The target is a ParB/Sulfiredoxin domain-containing protein from Acaryochloris, possibly a single domain of it, and the binder is an antibody Fv.

Target: MSIHRYDLQLTENLSISKIKIDQEIQVLSKSNDAVISEFAEAMRKGADFPPITVFYDGSEYWLADGFSRIKAKEANGDSYILAEVEFGSRHEAKLYAVVTNTNQKSN

Starting Fv: VH: QVQLQQSGGGSVKPGGSLKLSCSASGFTFDIYIDSWVRQTPEKRLEWVASMISNGNTYYPDTVKGRFTISRDTVKNIVYLQMSSLRSEDTAMYYCVRPVPSNRYWGQGTTVTVSS VL: DVLLTQTPLSLPVSLGEQASISCRSSQSLIYPGFMNKLEWYLQKPGQSPKLLIYKASNRASGVPDRFSGSGSGTDFTLKISRVEAEDLGIYYCFQNLYTPLTFGGGTKLEIK

Backbone model:
């Protein structure tokens, strides 16, 4: 089930090169090569994936959810990924990642 | 300098139409939300429309089907088209642009709907 | 719809005294990461509303540190540690988590 329960959400097709990942968030993602490879193959076969979540602080985009999905897009050589954008800081992206990881088995 | 400058407004009879304009200048954000908020004569604030970056629009049931938010991205103007106006639509109308860490408001324009 | 109830409706204070305004939400305003989608605005006479606080406790740019926001979930408070004449006006809380986006009814801060 998607965690996008809010009625008004910014959705953008973002360049992957603009998305920054905090090292602490990267550790929390529990992503590994097997999961990334599985997602990348599924994407090549046309599977639909939910948008990732990023926080926009006015200058930078910070990844908050979707670590395996963004890694899989990179592995496939894709330049863009669908994202839902929340206004917020790097720190708030980390808090979001912590909360969503404790409530989900995968991302 | 970041600025929202409004124009339009005025008096109209019930059932009439008006179009409000909001000129945006000085914004450098990639992503923002365009919104309209009105203030009734009793000083209550009511959200009436939003448009997000991808063009999707949102309205409360009180104005849905009667009000349309739109924008001209070349001229950087946000519009509110109001139709089938009722006396309860009488208010000061503000355009609002939420961005990270701030909310910019226009100066307001008055709309009066009376018989 | 999310109902925001502000108390008091009118708050007379002396300059230099502390003021405290309450906003209660009919639904929790928590967004993941302990972020509450609750804002505070001040509307001075003859002016547009101006953002004071976002996400319940963050001061907007240019807002003096005598303003502080607190609370979580359904109960929120705005405090002004030492009221100045420029602080007079109507204070509104606002939630932007659920549509329709809704404002509180307002609290008028005025001098005794």
């Amino acid at each position: 089930m998607s965690i996008h329960r809010y009625d008004l959400q910014l959705t953008e097709n973002l360049s992957i090169s603009k998305i920054k990942i905090d090292q602490e968030i990267q550790v929390l993602s529990k992503s590994n090569d097997a999961v990334i490879s599985e997602f990348a193959e599924a994407m090549r076969k046309g599977a639909d994936f939910p948008p990732i979540t990023v926080f926009y602080d006015g200058s930078e985009y910070w990844l908050a959810d979707g670590f395996s999905r963004i890694k899989a897009k990179e592995a496939n050589g894709d330049s863009y990924i669908l994202a839902e954008v929340e206004f917020g800081s790097r720190h708030e992206a980390k808090l979001y990642a912590v909360v969503t990881n404790t409530n989900q088995k995968s991302n | 300098q970041v600025q929202l400058q409004q124009s339009g407004g005025g008096s109209v009879k019930p059932g009439g139409s008006l179009k409000l304009s909001c000129s945006a200048s000085g914004f450098t954000f990639d992503i923002y939300i365009d919104s309209w908020v009105r203030q009734t004569p009793e000083k209550r604030l009511e959200w009436v429309a939003s448009m997000i970056s991808n063009g999707n629009t949102y309205y409360p049931d009180t104005v849905k089907g009667r009000f349309t938010i739109s924008r001209d991205t070349v001229k950087n103007i946000v519009y509110l088209q109001m139709s089938s106006l009722r006396s309860e639509d009488t208010a000061m109308y503000y355009c609002v642009r939420p961005v990270p860490s701030n909310r910019y408001w226009g100066q307001g324009t008055t709309v009066t709907v009376s018989s | 719809d999310v109902l925001l109830t502000q108390t008091p409706l009118s708050l007379p204070v002396s300059l230099g005294e502390q003021a405290s305004i309450s906003c209660r939400s009919s639904q929790s305003l928590i967004y993941p990461g302990f972020m509450n989608k609750l804002e505070w605005y001040l509307q001075k006479p003859g002016q547009s509303p101006k953002l004071l606080i976002y996400k319940a406790s963050n001061r907007a740019s240019g807002v003096p540190d005598r303003f502080s926001g607190s609370g979580s979930g359904t109960d929120f408070t705005l405090k002004i540690s030492r009221v100045e004449a420029e602080d007079l006006g109507i204070y509104y809380c606002f939630q932007n988590l659920y549509t329709p986006l809704t404002f509180g009814g307002g609290t008028k801060l005025e001098i005794k």

The site combined an N-terminal stretch around Y6 to E12, the strands and turn bearing Y56, Y61, E86 and F87, and a helical face from E92 to T100. Numbering is sequential along each chain; binder residues carry a VH or VL prefix, and unprefixed residues are the target's. All structures and effects on binding here were computed, not measured. Each variant was built on and compared with the template, the best design up to that point.

## Variant 1: CDR-H1

VH D30M/Y32Q was predicted to be strongly deleterious. VH D30 had made a backbone hydrogen bond with Y56 and another hydrogen bond to Y61, whereas methionine only grazed them. VH Y32 had been marginal, and glutamine gave up its slight contact with F87. The lost polar anchor is a plausible cause, though the tyrosine may also have supported the loop.

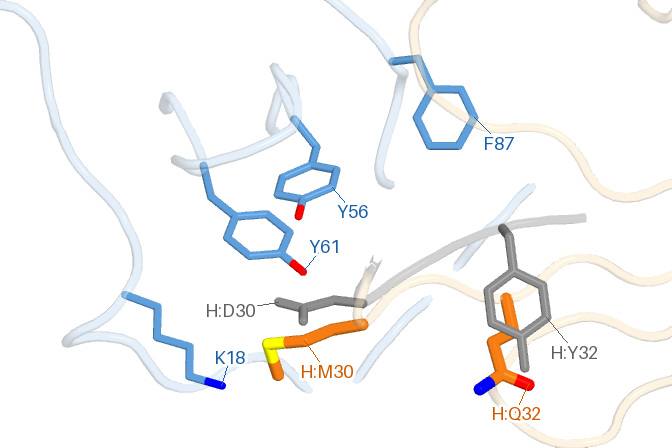
VH D30M/Y32Q near K18, Y56, Y61 and F87, with old side chains gray, new ones orange and target residues blue. Only one of the repeated predictions is pictured each time, with dashes for its possible hydrogen bonds; the text counts only contacts that most of the models share.

## Variant 2: CDR-H3 and CDR-L2

With VH V99I and VL K55Y, the modelled interface deteriorated. Tyrosine kept the lysine's hydrogen bond to the F87 backbone but could not replace its salt bridge with E92. A new hydrogen bond from VL N58 to E92 apparently did not compensate. VH residue 99 hardly reached F87 in either form, so the missing charge is the more visible explanation.

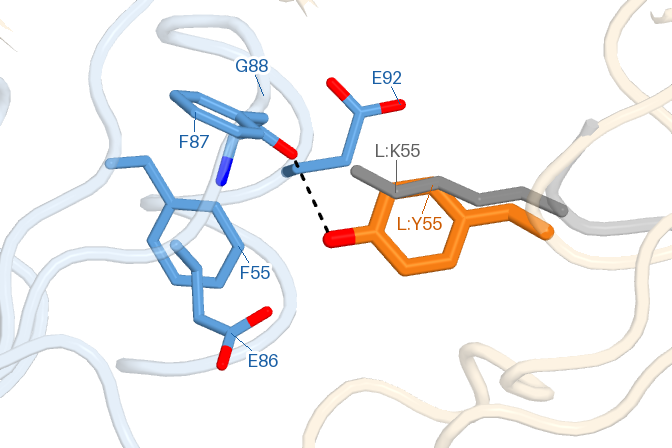
VL K55Y beside F55, E86, F87, G88 and E92.

## Variant 3: CDR-H2 and CDR-L3

VH N54T/VL L101Y was predicted to be neutral. Threonine rested against E12, which asparagine had only brushed, and tyrosine took over the leucine's contact with L8. The template was kept.

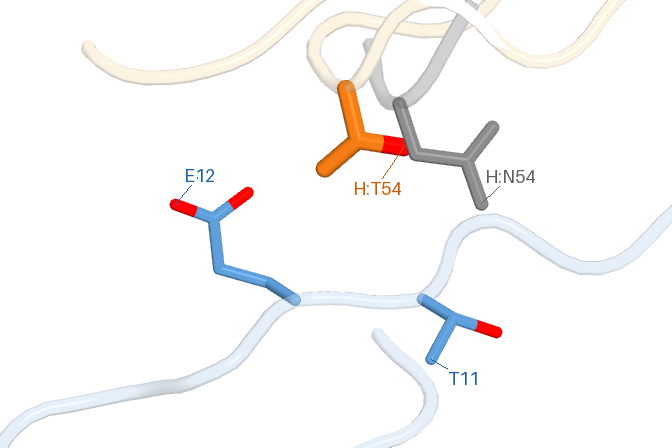
VH N54T beside T11 and E12.

## Variant 4: CDR-H3 and CDR-L3

VH P100I/VL Y98H underperformed in silico. The proline had fitted against Y56, D57, G58 and F87, and isoleucine retained only D57 and F87. A compact ring that also restrains the backbone may suit this turn better than a branched chain. Histidine lost the tyrosine's faint contacts with R5 to D7, and VL packing against E92 loosened as well.

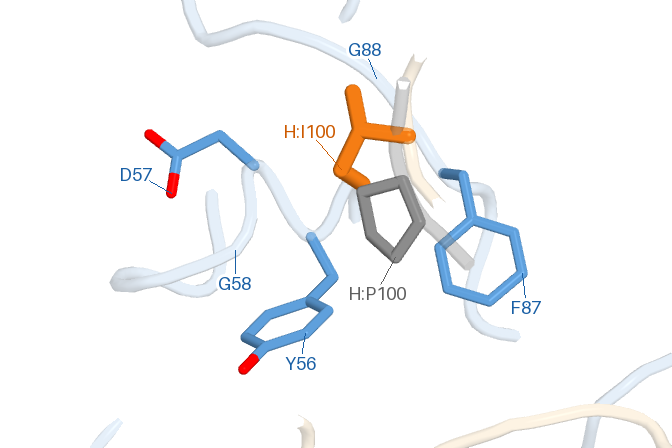
VH P100I with Y56, D57, G58, F87 and G88.

## Variant 5: CDR-H1 and CDR-H3

The modelled interface worsened with VH I33V/V99A. Valine still met L10, and alanine remained peripheral to F87. However, VH P100 slipped off Y56 and G58, and VH S53 lost its hydrogen bond to E12. Shrinking both side chains may have changed how the loops were supported.

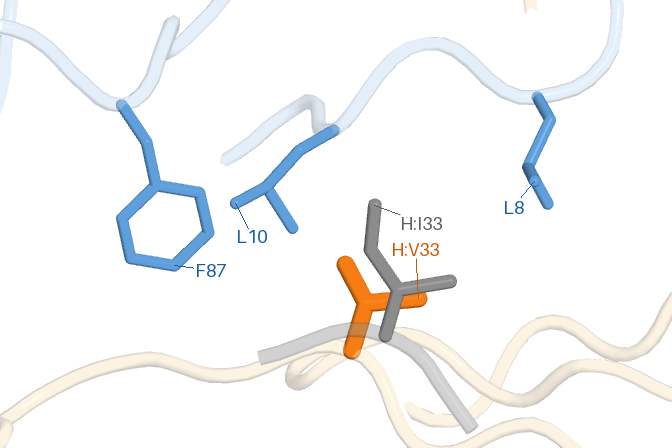
VH I33V with L8, L10 and F87.

## Variant 6: CDR-H2 and CDR-L3

VH N54L/VL T99S performed about as well as the template in silico. Leucine added packing on T11 and E12, while serine surrendered the threonine's hydrogen bond to D7 and its packing on D7 and L8. Gain and loss may have cancelled, or neither mattered much.

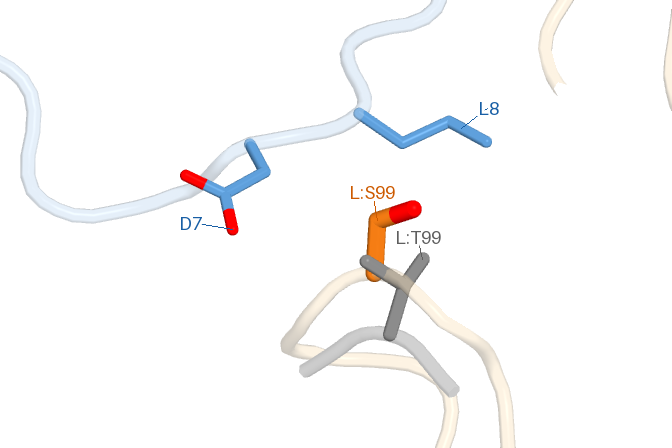
VL T99S next to D7 and L8.

## Variant 7: CDR-L1 and CDR-L2

For VL P32S/N58S, the prediction was neutral. Proline had lain against Y6 and Y96; serine left Y6 but used its hydroxyl to hydrogen bond with Y96. VL N58 had only a glancing contact with E92 to lose. Nearby, VL F34 gained L95 and Y96 as VL Y31 lost Y96, suggesting a loop with several comparable fits.

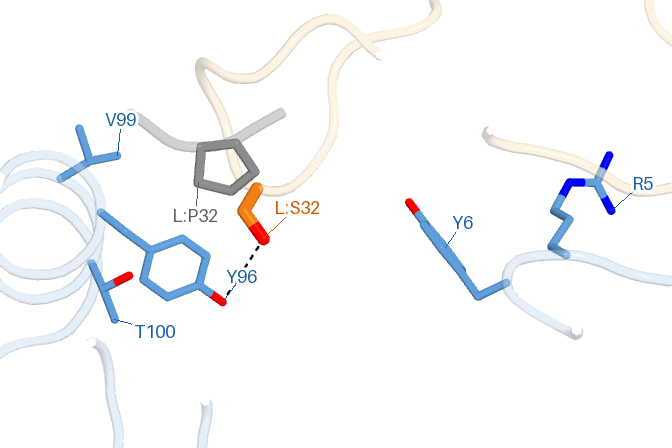
VL P32S among R5, Y6, Y96, V99 and T100.

## Variant 8: CDR-H2 and CDR-L1

VH I52T/VL F34L left the modelled interface no better or worse. The smaller threonine held L10 but not L8, and leucine covered V99 as phenylalanine had. VH N54 picked up a hydrogen bond to the T11 backbone, perhaps offsetting the reduced packing.

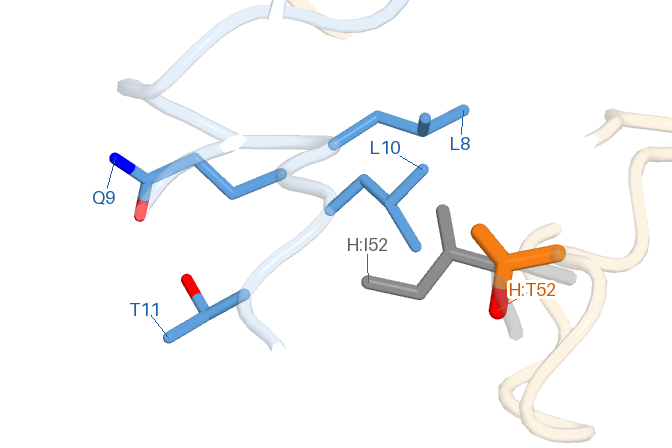
VH I52T along L8, Q9, L10 and T11.

## Variant 9: CDR-H1 and CDR-L1

VH I33T/VL P32Y was predicted to be deleterious. The shorter, polar threonine largely withdrew from L10, and tyrosine kept Y96 but not Y6. VH D30 gained a salt bridge with K18, to no net benefit. Since VL P32S had also left Y6 without evident cost, the weakened hydrophobic contact at L10 is the likelier cause, though the bulky tyrosine may have contributed.

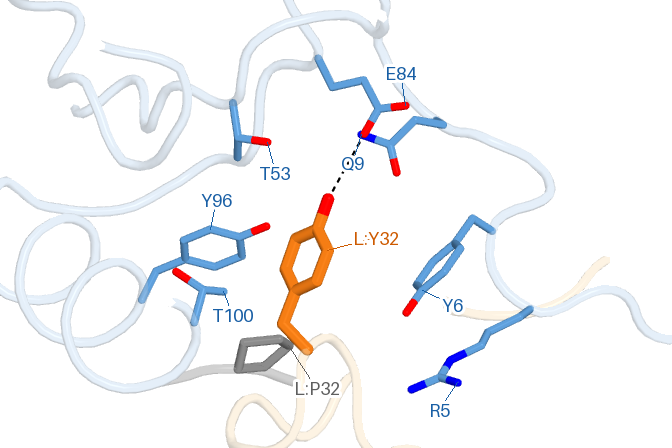
VL P32Y with R5, Y6, Q9, T53, E84, Y96 and T100.

## Variant 10: CDR-H3 and CDR-L3

VH P98H/VL L97I outperformed the template in silico and replaced it. The contacts do little to explain why. Histidine, like proline, only skimmed F87, and isoleucine sat on Y6 as leucine had. Elsewhere, a hydrogen bond from VH N54 to the T11 backbone appeared, while that from VH S53 to E12 disappeared.

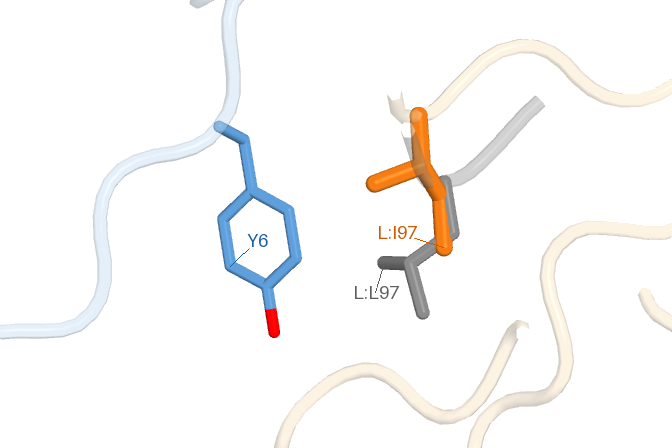
VL L97I against Y6.

## Variant 11: CDR-L1 and CDR-L3

On this new template, VL F34L/T99G was predicted to be neutral. Leucine again maintained contact with V99. Glycine kept the backbone hydrogen bond to D7 while losing the threonine's side-chain bond and packing. Together with the earlier serine, this suggests that the side chain at VL 99 contributed little.

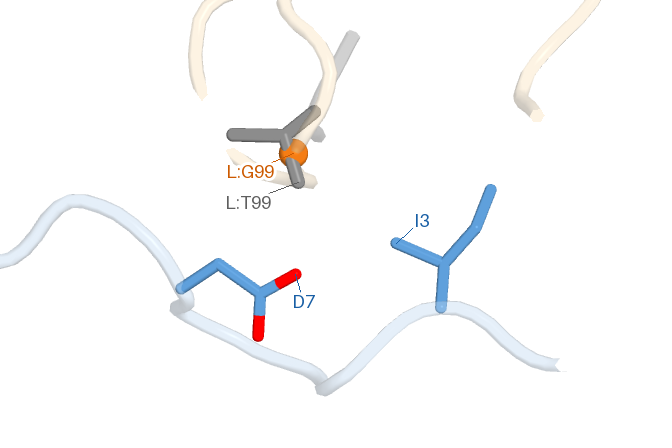
VL T99G with I3 and D7.

## Variant 12: CDR-L1 and CDR-L3

VL Y31W/I97L made no appreciable difference in silico. Tyrosine had contacted Y6 and E86; the larger indole also reached F55 and Y96 and hydrogen bonded to Y6. The restored leucine still met Y6. That hints that VH H98 mattered more in variant 10, although the tryptophan could have masked a cost of reverting.

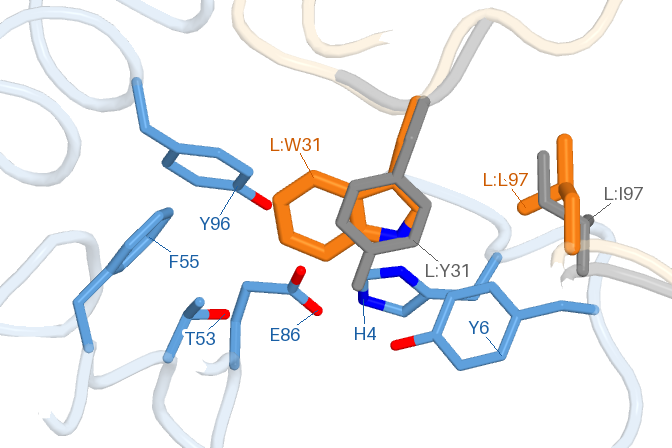
VL Y31W/I97L among H4, Y6, T53, F55, E86 and Y96.

## Variant 13: CDR-L3

With VL N96Y/I97Y, the modelled interface improved, and this became the template. Where isoleucine had touched only Y6, VL Y97 lay against R5 and Y6 and formed a main-chain hydrogen bond with D7. VL Y96 just reached Y6, whereas asparagine had made no lasting contact. VL K37 also gained Y6 and VL T99 gained L8, though VL P32 left Y6. The pair probably seated CDR-L3 more closely along the N-terminal stretch, but neither tyrosine was tested alone.

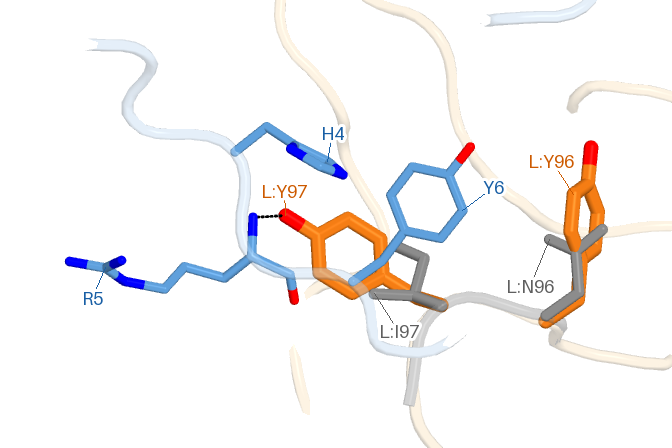
VL N96Y/I97Y beside H4, R5 and Y6.

## Variant 14: CDR-L1

The predicted effect of VL P32K/K37Y was neutral. Proline had by now been contacting H4, Y96 and T100, and lysine retained only Y96. At VL 37, a tyrosine hydrogen bond replaced the salt bridge with E86, and packing on Y6 was lost. VL Y31 moved from E86 and Y96 to R5, while VL F34 and VL M35 took up Y96, possibly compensating.

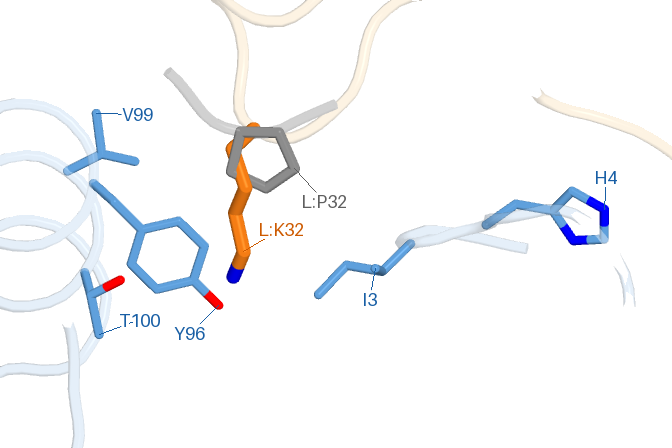
VL P32K with I3, H4, Y96, V99 and T100.

## Variant 15: CDR-H1 and CDR-L1

VH D30E/VL K37Y roughly matched the template in silico. Unlike the earlier methionine, glutamate preserved the hydrogen bonds to Y56 and Y61, and its longer reach added a salt bridge with K18. Tyrosine kept the lysine's contact with Y6 and again hydrogen bonded to E86, which therefore seemed content with an uncharged donor.

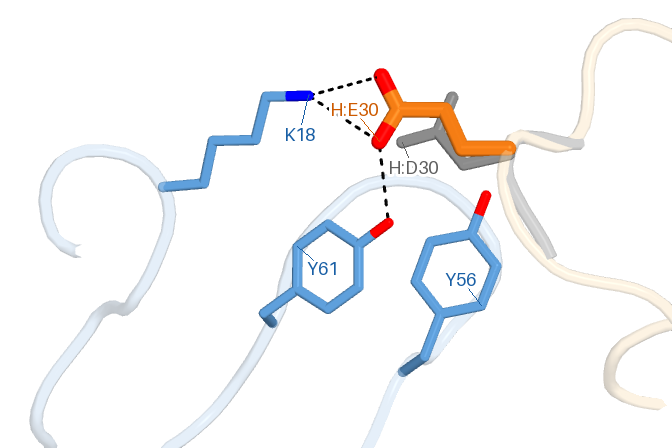
VH D30E with K18, Y56 and Y61.

## Variant 16: CDR-H1 and CDR-H2

VH I33L/Y58R was predicted to be neutral. Leucine preserved packing on L10, and arginine lay against L8 as tyrosine had, presumably through its aliphatic stem. VH S50 gained L8, while VL Y97 lost its main-chain bond to D7. The contrast with the valine and threonine variants fits a need for a full-sized hydrophobe at VH 33.

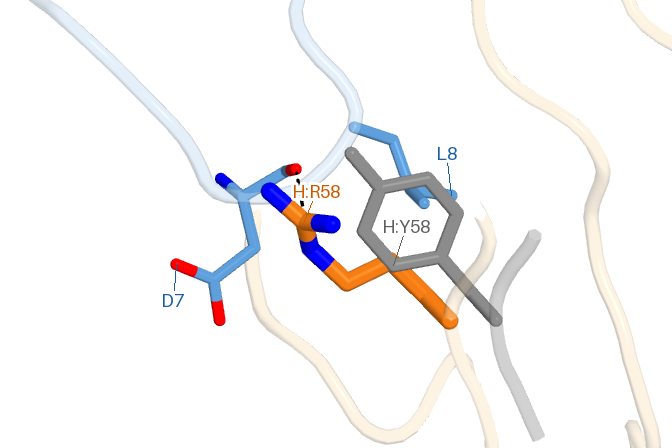
VH Y58R near D7 and L8.

## The resulting design

Variant 13 was the best overall, carrying VH P98H and VL N96Y/L97Y relative to the start. It outperformed the starting Fv in silico and had a confidently predicted interface, in which VH H98 now packed against F87.

Final Fv: VH: QVQLQQSGGGSVKPGGSLKLSCSASGFTFDIYIDSWVRQTPEKRLEWVASMISNGNTYYPDTVKGRFTISRDTVKNIVYLQMSSLRSEDTAMYYCVRHVPSNRYWGQGTTVTVSS VL: DVLLTQTPLSLPVSLGEQASISCRSSQSLIYPGFMNKLEWYLQKPGQSPKLLIYKASNRASGVPDRFSGSGSGTDFTLKISRVEAEDLGIYYCFQYYYTPLTFGGGTKLEIK

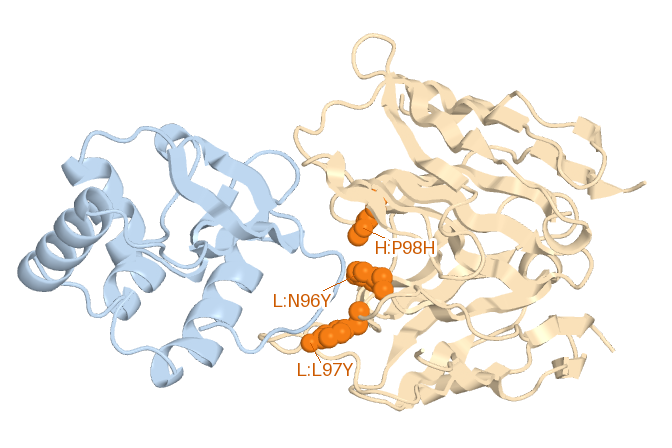
The final complex, with the target pale blue, the binder pale orange and side chains that differ from the start as orange spheres.

## What the target wants

The predictions favored tyrosines at VL 96 and 97, beside R5 to D7, and histidine at VH 98, beside F87. They also favored keeping a carboxylate at VH 30 for Y56 and Y61, isoleucine or leucine at VH 33 for L10, proline at VH 100 for the Y56 to G58 turn, and lysine at VL 55 for E92. Because mutations came in pairs, these assignments are inferences. VH I31 and VL M35 supplied hydrophobic packing but were never varied.

There was more latitude elsewhere: either tyrosine or tryptophan at VL 31, phenylalanine or leucine at VL 34, and lysine or tyrosine as the donor to E86 at VL 37. VH 52, 54 and 58 and VL 99 and 101 also tolerated change without predicted gain. The models argued against trading the VH 30 acid for a hydrophobe, shortening VH 33, replacing VH P100 with isoleucine or removing the charge at VL 55. Mutating VH Y32, VH V99 or VL Y98, or placing tyrosine at VL 32, also warrants caution, since each appeared only in variants that underperformed in silico.